A phenylalanine on a strand of the target, set between an alanine and a cysteine and surrounded by basic residues, is the most distinctive feature of this binding site: an aromatic patch on an otherwise positively charged surface. The target is the ribonuclease P protein component from Rhodobacterales, the protein partner of the RNA-based enzyme that trims precursor tRNA. The binder is an antibody Fv, with one heavy and one light variable domain. All structures and all verdicts on binding here come from computation, not from measurement.

Target sequence: MFFTKESQPAADPQKNILARLSSRNQFIAVSKGHRAFCKGLIVQALPQHPINGKKIRVGFTCSKKVGNAVTRNRAKRRLREVARTILPISGFSGWDYVLIGRVQTTVGVSFAELKADLRQALLTIHTSTKI
Starting binder sequence: VH: EVKLVESGGGLVQPGGSLTLSCATSGFTISLFNMYWVRQTPEKRLEWVAYIMSGSGETYYSDAVKGRFTISRDNAKNTLFLQMSRLKSEDTAVYYCARQNLLGGLYWGQGTSVTVSS VL: DVVMTQTPLSLPVSLGDQASISCRSSQSLEDIFGVNYLHWYLQKPGQSPKLLIYKVSNRASGVPDRFSGSGSGTDFTLKISRVEAEDLGVYFCSQESDEGRVTFGGGTKLEIK

The predicted pose of the binder on its target:
């Protein structure tokens, strides 16, 4: 089944500006949406209310299971860089995403592998709409 | 329409081997975490193994680790469970299942495995 | 792994009665955002399990509104407001970890008195 009646994919991969999710309520809302698992990260995704505009918004988190503050900060830095690289191209305008660090793998896999994981998660979310 | 159809079950002696297949349609198998879950004769449900979307990293319950291998053929949209050194405790109905993005599992029809002398 | 304990194991009812099934987990299922990955399945006689409720209280497609789920943390409840014959079978609760692991309760058989 095609992904229909959802927001559009990013129109110009070089022109999309990523905004950050800034409030706990935004993270909670996205956590109720779709969740895709990959080796290097977990991606949660939810379409925005149409009033919120057409930007891609992204948040980053790790559980304390990922490690100490140094490890969690490194994981988040890697997730931010992957998002900056991939979401403008493969993310959908008008969608919120949360990238979640996983124990050991978010810091352990190659950056190329982490990018491939994010592309895979986006493909899963945006081509699969049924439960 | 999403479909999961298991096959390959049967009667096998202790110590024997068996390979189960799950033919899937209506979705791309590599995009989802895929599971084998079994239901014992006492009707308890136990996860057996799962294979992650994308890279295909595999995970096993302690009861089967080292004896069972989960794999998939992405071109044929088919999930497999290779079972070796089977024990009477492995007697169950084996279900193929797909993880849903909003939560929970979507289950196939099941295939029966009996390990008996 | 997270141990899931269901009560009762058997629940005899008359048609039209309310039914209530409890599920407890050995550790909190709540994530840092307050989301509990606790699901309910119904296995009708001769069939495979079917998703009934996901993430505590969300009905799967086609599930009538007489089914409701509630709870958080370690204690969860499934309620059926008016039991119909098609509701008979075995109910399972299940948790789903952030690592993809799944464990199940022991089941509750809903049957006619």
């Amino acid at each position: 089944m095609f992904f229909t009646k959802e927001s559009q994919p990013a129109a110009d991969p070089q022109k999309n500006i990523l905004a950050r999710l800034s409030s706990r309520n935004q993270f909670i809302a996205v956590s109720k949406g779709h969740r895709a698992f990959c080796k290097g990260l977990i991606v949660q995704a939810l379409p925005q209310h149409p009033i919120n505009g057409k930007k891609i918004r992204v948040g980053f988190t790790c559980s304390k299971k990922v490690g100490n503050a140094v490890t969690r900060n490194r994981a988040k830095r890697r997730l931010r860089e992957v998002a900056r690289t991939i979401l403008p191209i493969s993310g959908f305008s008008g969608w919120d995403y949360v990238l979640i660090g996983r124990v050991q793998t978010t810091v352990g896999v190659s950056f190329a592998e982490l990018k491939a994981d994010l592309r895979q998660a986006l493909l899963t979310i945006h081509t699969s709409t049924k439960i | 329409e999403v479909k999961l159809v298991e096959s390959g079950g049967g009667l096998v002696q202790p110590g024997g081997s068996l390979t189960l297949s799950c033919a899937t349609s209506g979705f791309t198998i590599s995009l989802f975490n895929m599971y084998w879950v079994r239901q014992t004769p006492e009707k308890r449900l136990e996860w057996v193994a799962y294979i992650m979307s994308g890279s295909g990293e595999t995970y096993y319950s302690d009861a089967v680790k080292g004896r069972f291998t989960i794999s998939r053929d992405n071109a044929k949209n088919t999930l497999f469970l290779q079972m070796s050194r089977l024990k009477s405790e492995d007697t169950a109905v084996y279900y193929c299942a797909r993880q849903n993005l909003l939560g929970g599992l979507y289950w196939g029809q099941g295939t029966s495995v009996t390990v008996s002398s | 792994d997270v141990v899931m304990t269901q009560t009762p194991l058997s629940l005899p009812v008359s048609l039209g009665d309310q039914a209530s099934i409890s599920c407890r987990s050995s550790q909190s299922l709540e994530d840092i955002f307050g989301v509990n990955y606790l699901h309910w399945y119904l296995q009708k006689p001769g069939q495979s399990p079917k998703l009934l409720i996901y993430k505590v209280s969300n009905r799967a497609s086609g599930v009538p509104d007489r089914f409701s789920g509630s709870g958080s943390g370690t204690d969860f409840t499934l309620k059926i407001s008016r039991v119909e014959a098609e509701d008979l079978g075995v109910y399972f609760c299940s948790q789903e970890s952030d690592e993809g692991r799944v464990t199940f309760g022991g089941g509750t058989k809903l049957e006619i008195k």

Residues are numbered sequentially along each chain, not by an antibody scheme. The phenylalanine is target Phe37. Around it lie target Arg35 and Lys39, a helix carrying Ser31 and Lys32, and a second helix running from Asp117 to Ser128. In the starting model the heavy chain covers Phe37 and the second helix, while the light chain covers the first helix and reaches Arg35 and Lys65 with acidic side chains. Each round tests replacements on the parent sequence, the best design so far, and they are carried forward only if the prediction improves.

The first round combines heavy Phe32Ser + Asn33Asp, both in CDR-H1. Phe32 packs against target Ser128, and Asn33 lightly touches target Phe37. Relative to the parent sequence, the pair is predicted to make the interaction with the target much weaker, and the parent stays unchanged. The model no longer settles on a reliable placement, so no new contacts can be read. Losing the large aromatic side chain of Phe32 may contribute, but the two replacements are not separated.

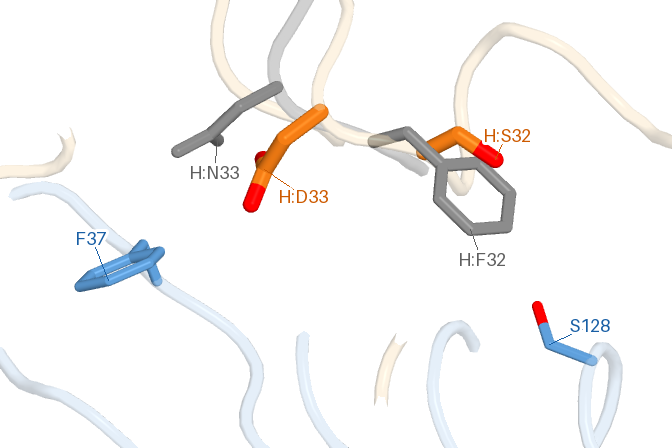
Heavy Phe32Ser and Asn33Asp, with the old side chains in gray, the new ones in orange, and target residues Phe37 and Ser128 in blue. Each close-up shows one of several predicted models, with close polar atoms joined by dashes; only those that persist from model to model count as bonds in the text.

The next round joins heavy Ser55Asp in CDR-H2 + heavy Leu102Arg in CDR-H3. Ser55 sits at the edge of target Lys39, while Leu102 packs against target Gly33 and His34. For this pair, the predicted binding verdict is strongly unfavorable, and neither replacement is kept. Again no dependable placement emerges. A plausible reason is that Arg102 brings positive charge to a surface already rich in lysine and arginine, although the part played by Asp55 remains unknown.

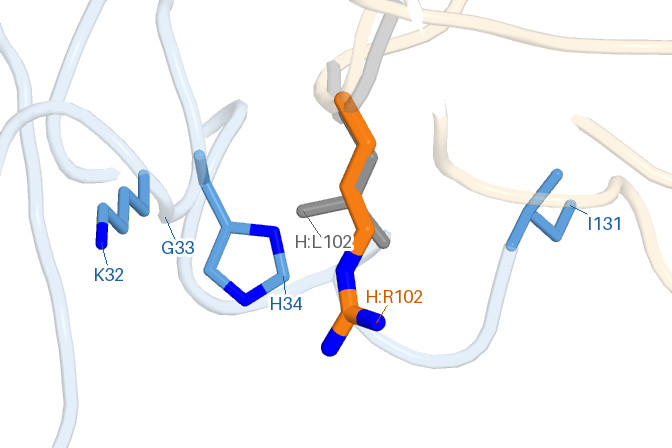
Heavy Leu102Arg, shown with target residues Lys32, Gly33, His34 and Ile131.

Attention moves to the light chain with Val35Asn in CDR-L1 + Asp98Glu in CDR-L3. Val35 packs against target Ser31, and Asp98 forms a salt bridge with target Lys65. With both in place, the binder is predicted to outperform the parent sequence, and it becomes the new parent. Asn35 now hydrogen-bonds with Ser31 and Lys32 of the target, and Glu98 keeps the salt bridge to Lys65. Elsewhere, light Phe33 reaches target Gln44 and Ile100, and heavy Glu57 pairs with target Lys39, while light Lys55 gives up its hydrogen bonds to the backbone of Lys32 and Gly33. The likely benefit is that asparagine can hydrogen-bond at a polar spot where valine cannot, though the two replacements arrive together.

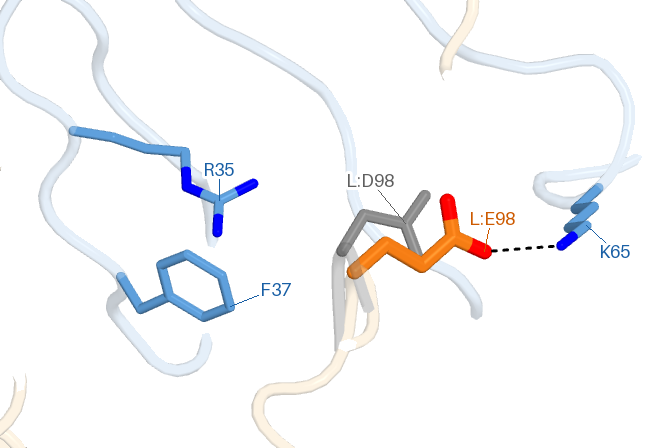
Light Asp98Glu, shown with target residues Arg35, Phe37 and Lys65.

Two neighbors in CDR-L3 change next: light Ser97Asp + Glu99Asp. Ser97 grazes target Arg35 and Phe37, and Glu99 grazes Phe37 and Arg102. As a result of this pair, predicted affinity toward the target is neither gained nor lost, and the parent sequence is retained. Asp97 touches the same residues as the serine did, Asp99 forms a salt bridge with target Arg102, and light Phe33 loses its contact with Gln44. The extra salt bridge brings no visible advantage in the prediction.

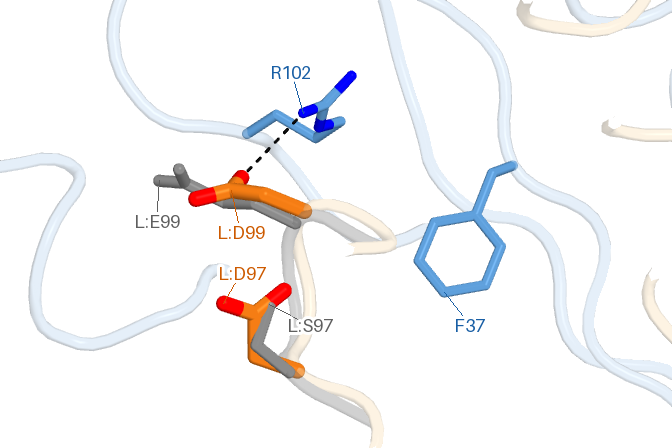
Light Ser97Asp and Glu99Asp, shown with target residues Phe37 and Arg102.

Three replacements follow: heavy Met52Leu + Glu57Ser, both in CDR-H2, and light Gly100Leu in CDR-L3. Met52 packs on target Phe37, Cys38 and Lys39; Glu57 packs on Lys39 and forms a salt bridge with it; Gly100 only brushes Phe37. The triple variant is predicted to engage the target more strongly than the parent sequence does, and all three are carried forward. Leu52 now rests on Lys39 alone and Ser57 is merely close to it, but light Leu100 packs on Phe37. Heavy Asn33 also gains a hydrogen bond to the backbone of Phe37, while heavy Ser53 loses its own. The added hydrophobic surface of Leu100 against the aromatic ring may help, but no variant isolates it.

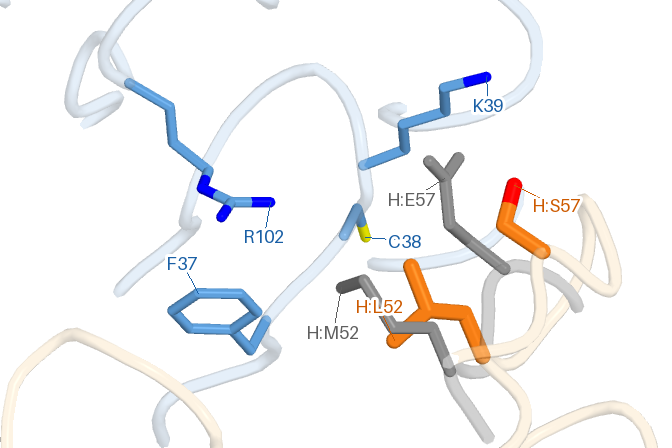
Heavy Met52Leu and Glu57Ser, shown with target residues Phe37, Cys38, Lys39 and Arg102.

CDR-H2 is revisited with heavy Gly54Trp + Ser57Glu. Gly54 lightly touches target Gln120, and Ser57 sits beside Lys39. Relative to the parent sequence, this pair is predicted to make the interaction weaker, so the parent is unchanged. Yet Trp54 packs on Gln120, Glu57 restores the salt bridge with Lys39, and heavy Phe32 packs on Ser128. The contacts do not explain the loss; they show only that a fuller contact list need not mean a better prediction.

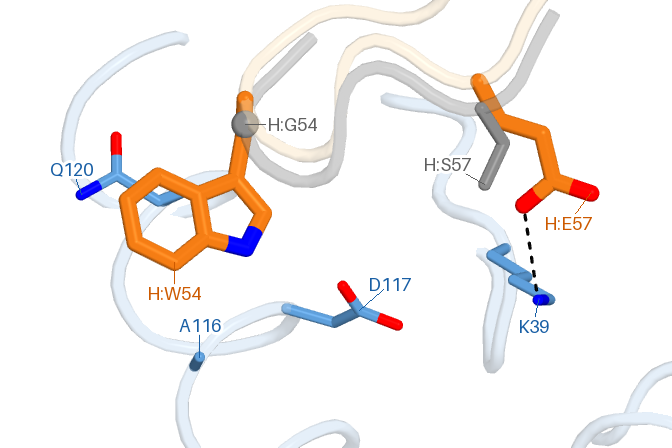
Heavy Gly54Trp and Ser57Glu, shown with target residues Lys39, Ala116, Asp117 and Gln120.

A smaller side chain is tried at the same position: heavy Gly54Ser, together with heavy Leu105Ala in CDR-H3 + light Glu99Asp. Gly54 still only grazes Gln120, Leu105 has no lasting contact with the target, and Glu99 brushes Phe37. For this combination, the predicted verdict is neutral, and none of it is kept. Ser54 packs on target Cys38, Asp117 and Gln120 and hydrogen-bonds to Asp117. The backbone of heavy Ser30 also bonds to Gln120, and heavy Ser55 packs on Lys39. Ala105 remains away from the target, and Asp99 still skims Phe37. Why these additions yield no gain is not evident from the contacts.

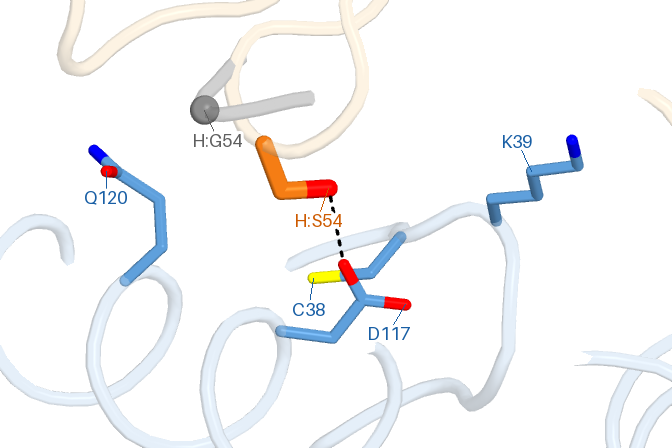
Heavy Gly54Ser, shown with target residues Cys38, Lys39, Asp117 and Gln120.

Light Glu99Asp returns, now beside heavy Ile29Phe in CDR-H1. Ile29 has no steady contact with the target, and Glu99 again only brushes Phe37. With both in place, the binder is predicted to outperform the parent sequence, and both are carried forward. Phe29 still makes no steady contact, and Asp99 now skims Arg102. Around them, the heavy Ser30 backbone and the Ser53 side chain hydrogen-bond to Gln120, and Leu52 adds contact with Cys38, while heavy Leu101 loses its packing on His34. Since Glu99Asp accompanies two neutral results, Ile29Phe is the likelier contributor, perhaps by supporting its loop indirectly with a larger side chain; it is never tested alone.

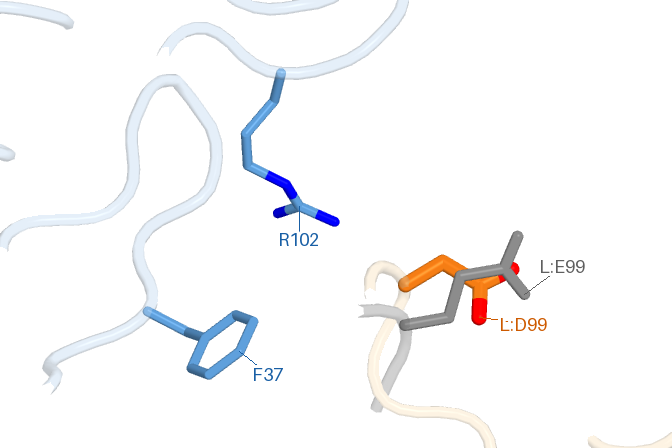
Light Glu99Asp, shown with target residues Phe37 and Arg102.

The following round enlarges two leucines: heavy Leu31Phe in CDR-H1 + light Leu100Trp in CDR-L3. Leu31 packs on target Leu123, Thr124 and Thr127 and its backbone bonds to Thr124; Leu100 packs on Phe37. As a result of this pair, predicted affinity toward the target is lost, and the parent sequence stands. Phe31 reproduces every contact of Leu31, whereas Trp100 leaves Phe37 and only brushes Arg102. The hydrogen bonds to Gln120 and the salt bridge between light Glu96 and Arg35 disappear, despite new packing by heavy Phe32, Gln99 and Leu101. Tryptophan may simply be too large to sit where leucine does.

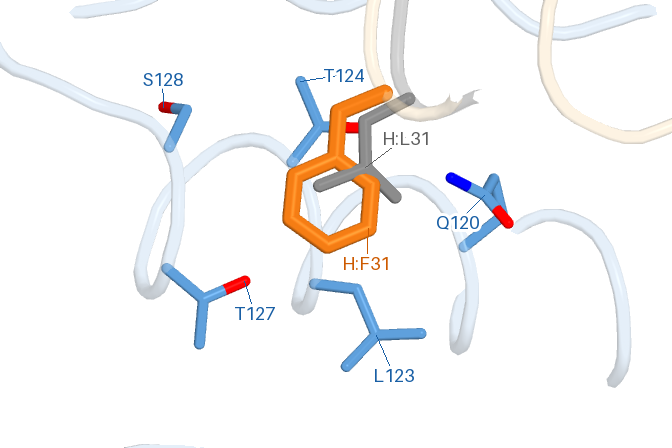
Heavy Leu31Phe, shown with target residues Gln120, Leu123, Thr124, Thr127 and Ser128.

Three central positions then change together: heavy Asn33Leu + heavy Leu101Trp + light Glu96Ile. Asn33 hydrogen-bonds to the backbone of Phe37; Leu101 pairs backbone to backbone with Arg35 and packs on Thr124 and Ile125; Glu96 forms a salt bridge with Arg35. This variant is predicted to engage the target far less strongly than the parent sequence does, and it is set aside. Leu33 merely brushes Phe37, Trp101 shifts to Thr124 and Ser128 without the backbone pairing, and Ile96 has no steady contact. One likely factor is that uncharged isoleucine cannot replace glutamate's attraction to arginine, but the shares of the three cannot be divided.

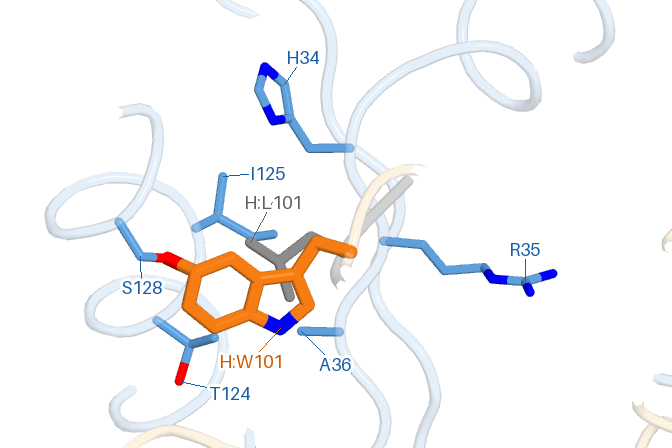
Heavy Leu101Trp, shown with target residues His34, Arg35, Ala36, Thr124, Ile125 and Ser128.

CDR-L1 receives three replacements: light Ile32Pro + Phe33Tyr + Tyr37Asn. Ile32 bonds through its backbone to target Arg24 and packs on Thr61; Phe33 packs on Phe27, Ser31, Gln44, Thr61 and Ile100; Tyr37 packs on Arg35. Relative to the parent sequence, the trio is predicted to make the interaction much weaker, and none of it is retained. Pro32 keeps the backbone bond but not the packing, Tyr33 loses Gln44, Thr61 and Ile100 while touching Ile28, and Asn37 barely meets Arg35. The added polar hydroxyl of Tyr33 may suit this largely hydrophobic pocket poorly, though the other two changes could matter as much.

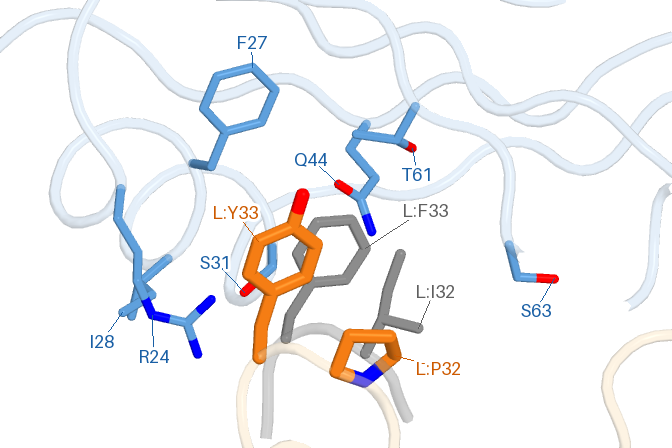
Light Ile32Pro and Phe33Tyr, shown with target residues Arg24, Phe27, Ile28, Ser31, Gln44, Thr61 and Ser63.

The same loop is altered again with light Phe33Ser + Asn35Glu. Phe33 fills the pocket just described, and Asn35 hydrogen-bonds to both the side chain and the backbone of Ser31. For this pair, the predicted binding verdict is unfavorable, and the parent sequence remains. Ser33 scarcely touches Ile28, Ser31 and Gln44. Glu35 gains a salt bridge with Lys32, and light Lys55 regains hydrogen bonds to the backbone of Lys32 and Gly33, but these do not compensate. The probable cost is the aromatic bulk lost at position 33.

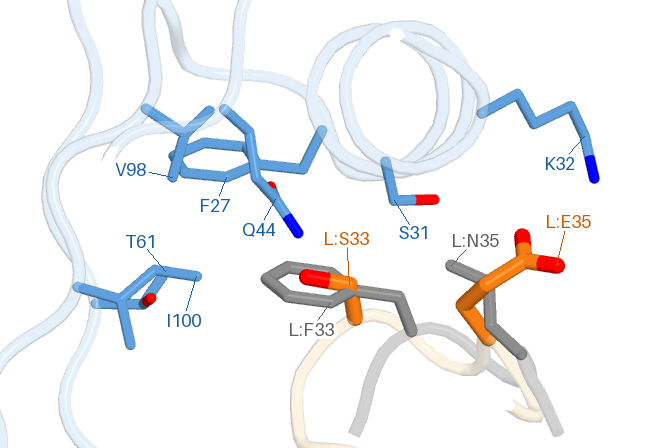
Light Phe33Ser and Asn35Glu, shown with target residues Phe27, Ser31, Lys32, Gln44, Thr61, Val98 and Ile100.

In the heavy chain, Leu52Ile is combined with Leu101Phe. Leu52 packs on Cys38 and Lys39, and Leu101 holds its backbone pairing with Arg35 and its packing on Thr124 and Ile125. With both in place, the binder is predicted to underperform the parent sequence by a wide margin, so neither is adopted. Ile52 packs on Phe37 and Cys38, but Phe101 moves to Ser128 and gives up the Arg35 pairing, as Trp101 does. Hydrogen bonds from heavy Ser53 and light Lys55 are lost too. The larger aromatic side chain is probably hard to fit without disturbing the backbone.

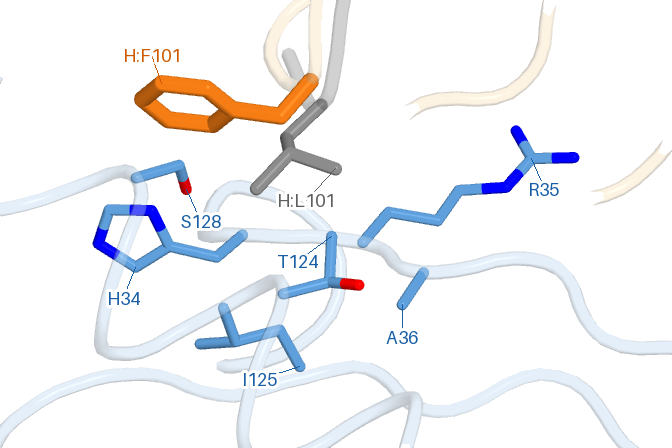
Heavy Leu101Phe, shown with target residues His34, Arg35, Ala36, Thr124, Ile125 and Ser128.

Heavy Ser57Arg is now paired with light Asn35Glu. Ser57 lies near Lys39, and Asn35 hydrogen-bonds to Ser31. As a result of this pair, predicted affinity toward the target is lost by a wide margin, and the parent sequence is not replaced. Glu35 packs on Ser31 and again forms a salt bridge with Lys32, while Arg57 places one positive charge close to another at Lys39. That repulsion is a likely contributor, although Glu35 also appears in the other unfavorable combination.

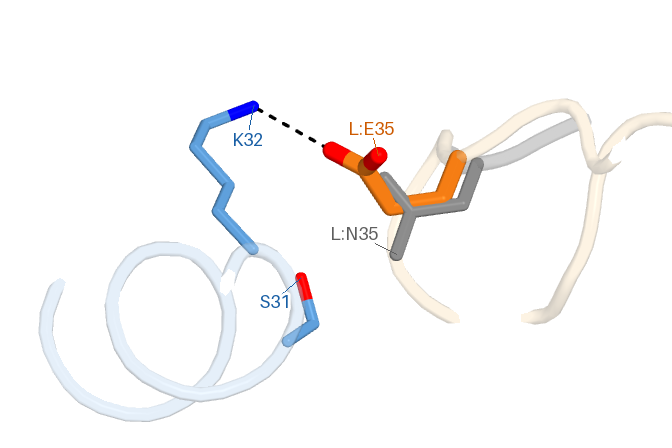
Light Asn35Glu, shown with target residues Ser31 and Lys32.

The overall best design is therefore the parent sequence established with heavy Ile29Phe + light Glu99Asp. It also carries heavy Met52Leu and Glu57Ser, and light Val35Asn, Asp98Glu and Gly100Leu. It is predicted to bind far better than the starting design, with a confidently modelled interface.

Final binder sequence: VH: EVKLVESGGGLVQPGGSLTLSCATSGFTFSLFNMYWVRQTPEKRLEWVAYILSGSGSTYYSDAVKGRFTISRDNAKNTLFLQMSRLKSEDTAVYYCARQNLLGGLYWGQGTSVTVSS VL: DVVMTQTPLSLPVSLGDQASISCRSSQSLEDIFGNNYLHWYLQKPGQSPKLLIYKVSNRASGVPDRFSGSGSGTDFTLKISRVEAEDLGVYFCSQESEDLRVTFGGGTKLEIK

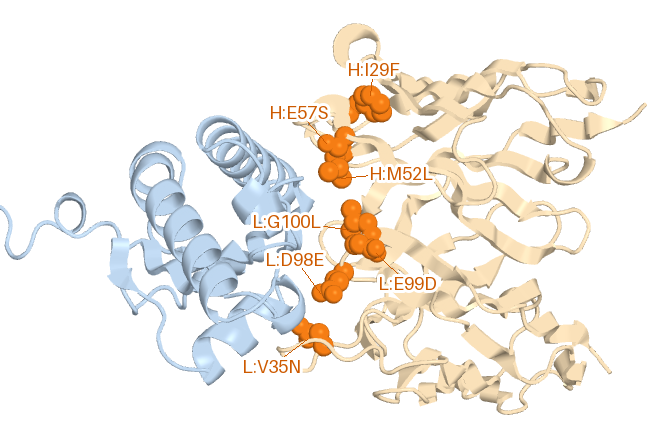
The whole final complex, with the target in pale blue, the binder in pale orange, and the side chains that differ from the start as orange spheres.

The predictions favor a binder that treats this site as a hydrophobic patch framed by positive charge. On the heavy chain, position 101 favors leucine, whose backbone pairs with Arg35; both aromatic replacements lose that pairing, always in company with other changes. Position 33 appears to want asparagine, bonded to the backbone of Phe37, and position 102 a hydrophobic side chain rather than arginine. Leucine at 52 and serine at 57 belong to the best design, and arginine beside Lys39 is best avoided. On the light chain, position 33 calls for phenylalanine in its pocket, since tyrosine and serine both occur in weaker variants. Position 35 favors asparagine facing Ser31, even though glutamate there can reach Lys32. Glutamate at 96 answers Arg35, and leucine at 100 suits Phe37 better than tryptophan seems to. Because every round joins several replacements, these remain preferences rather than proven rules, and new contacts alone are no guarantee of a better prediction.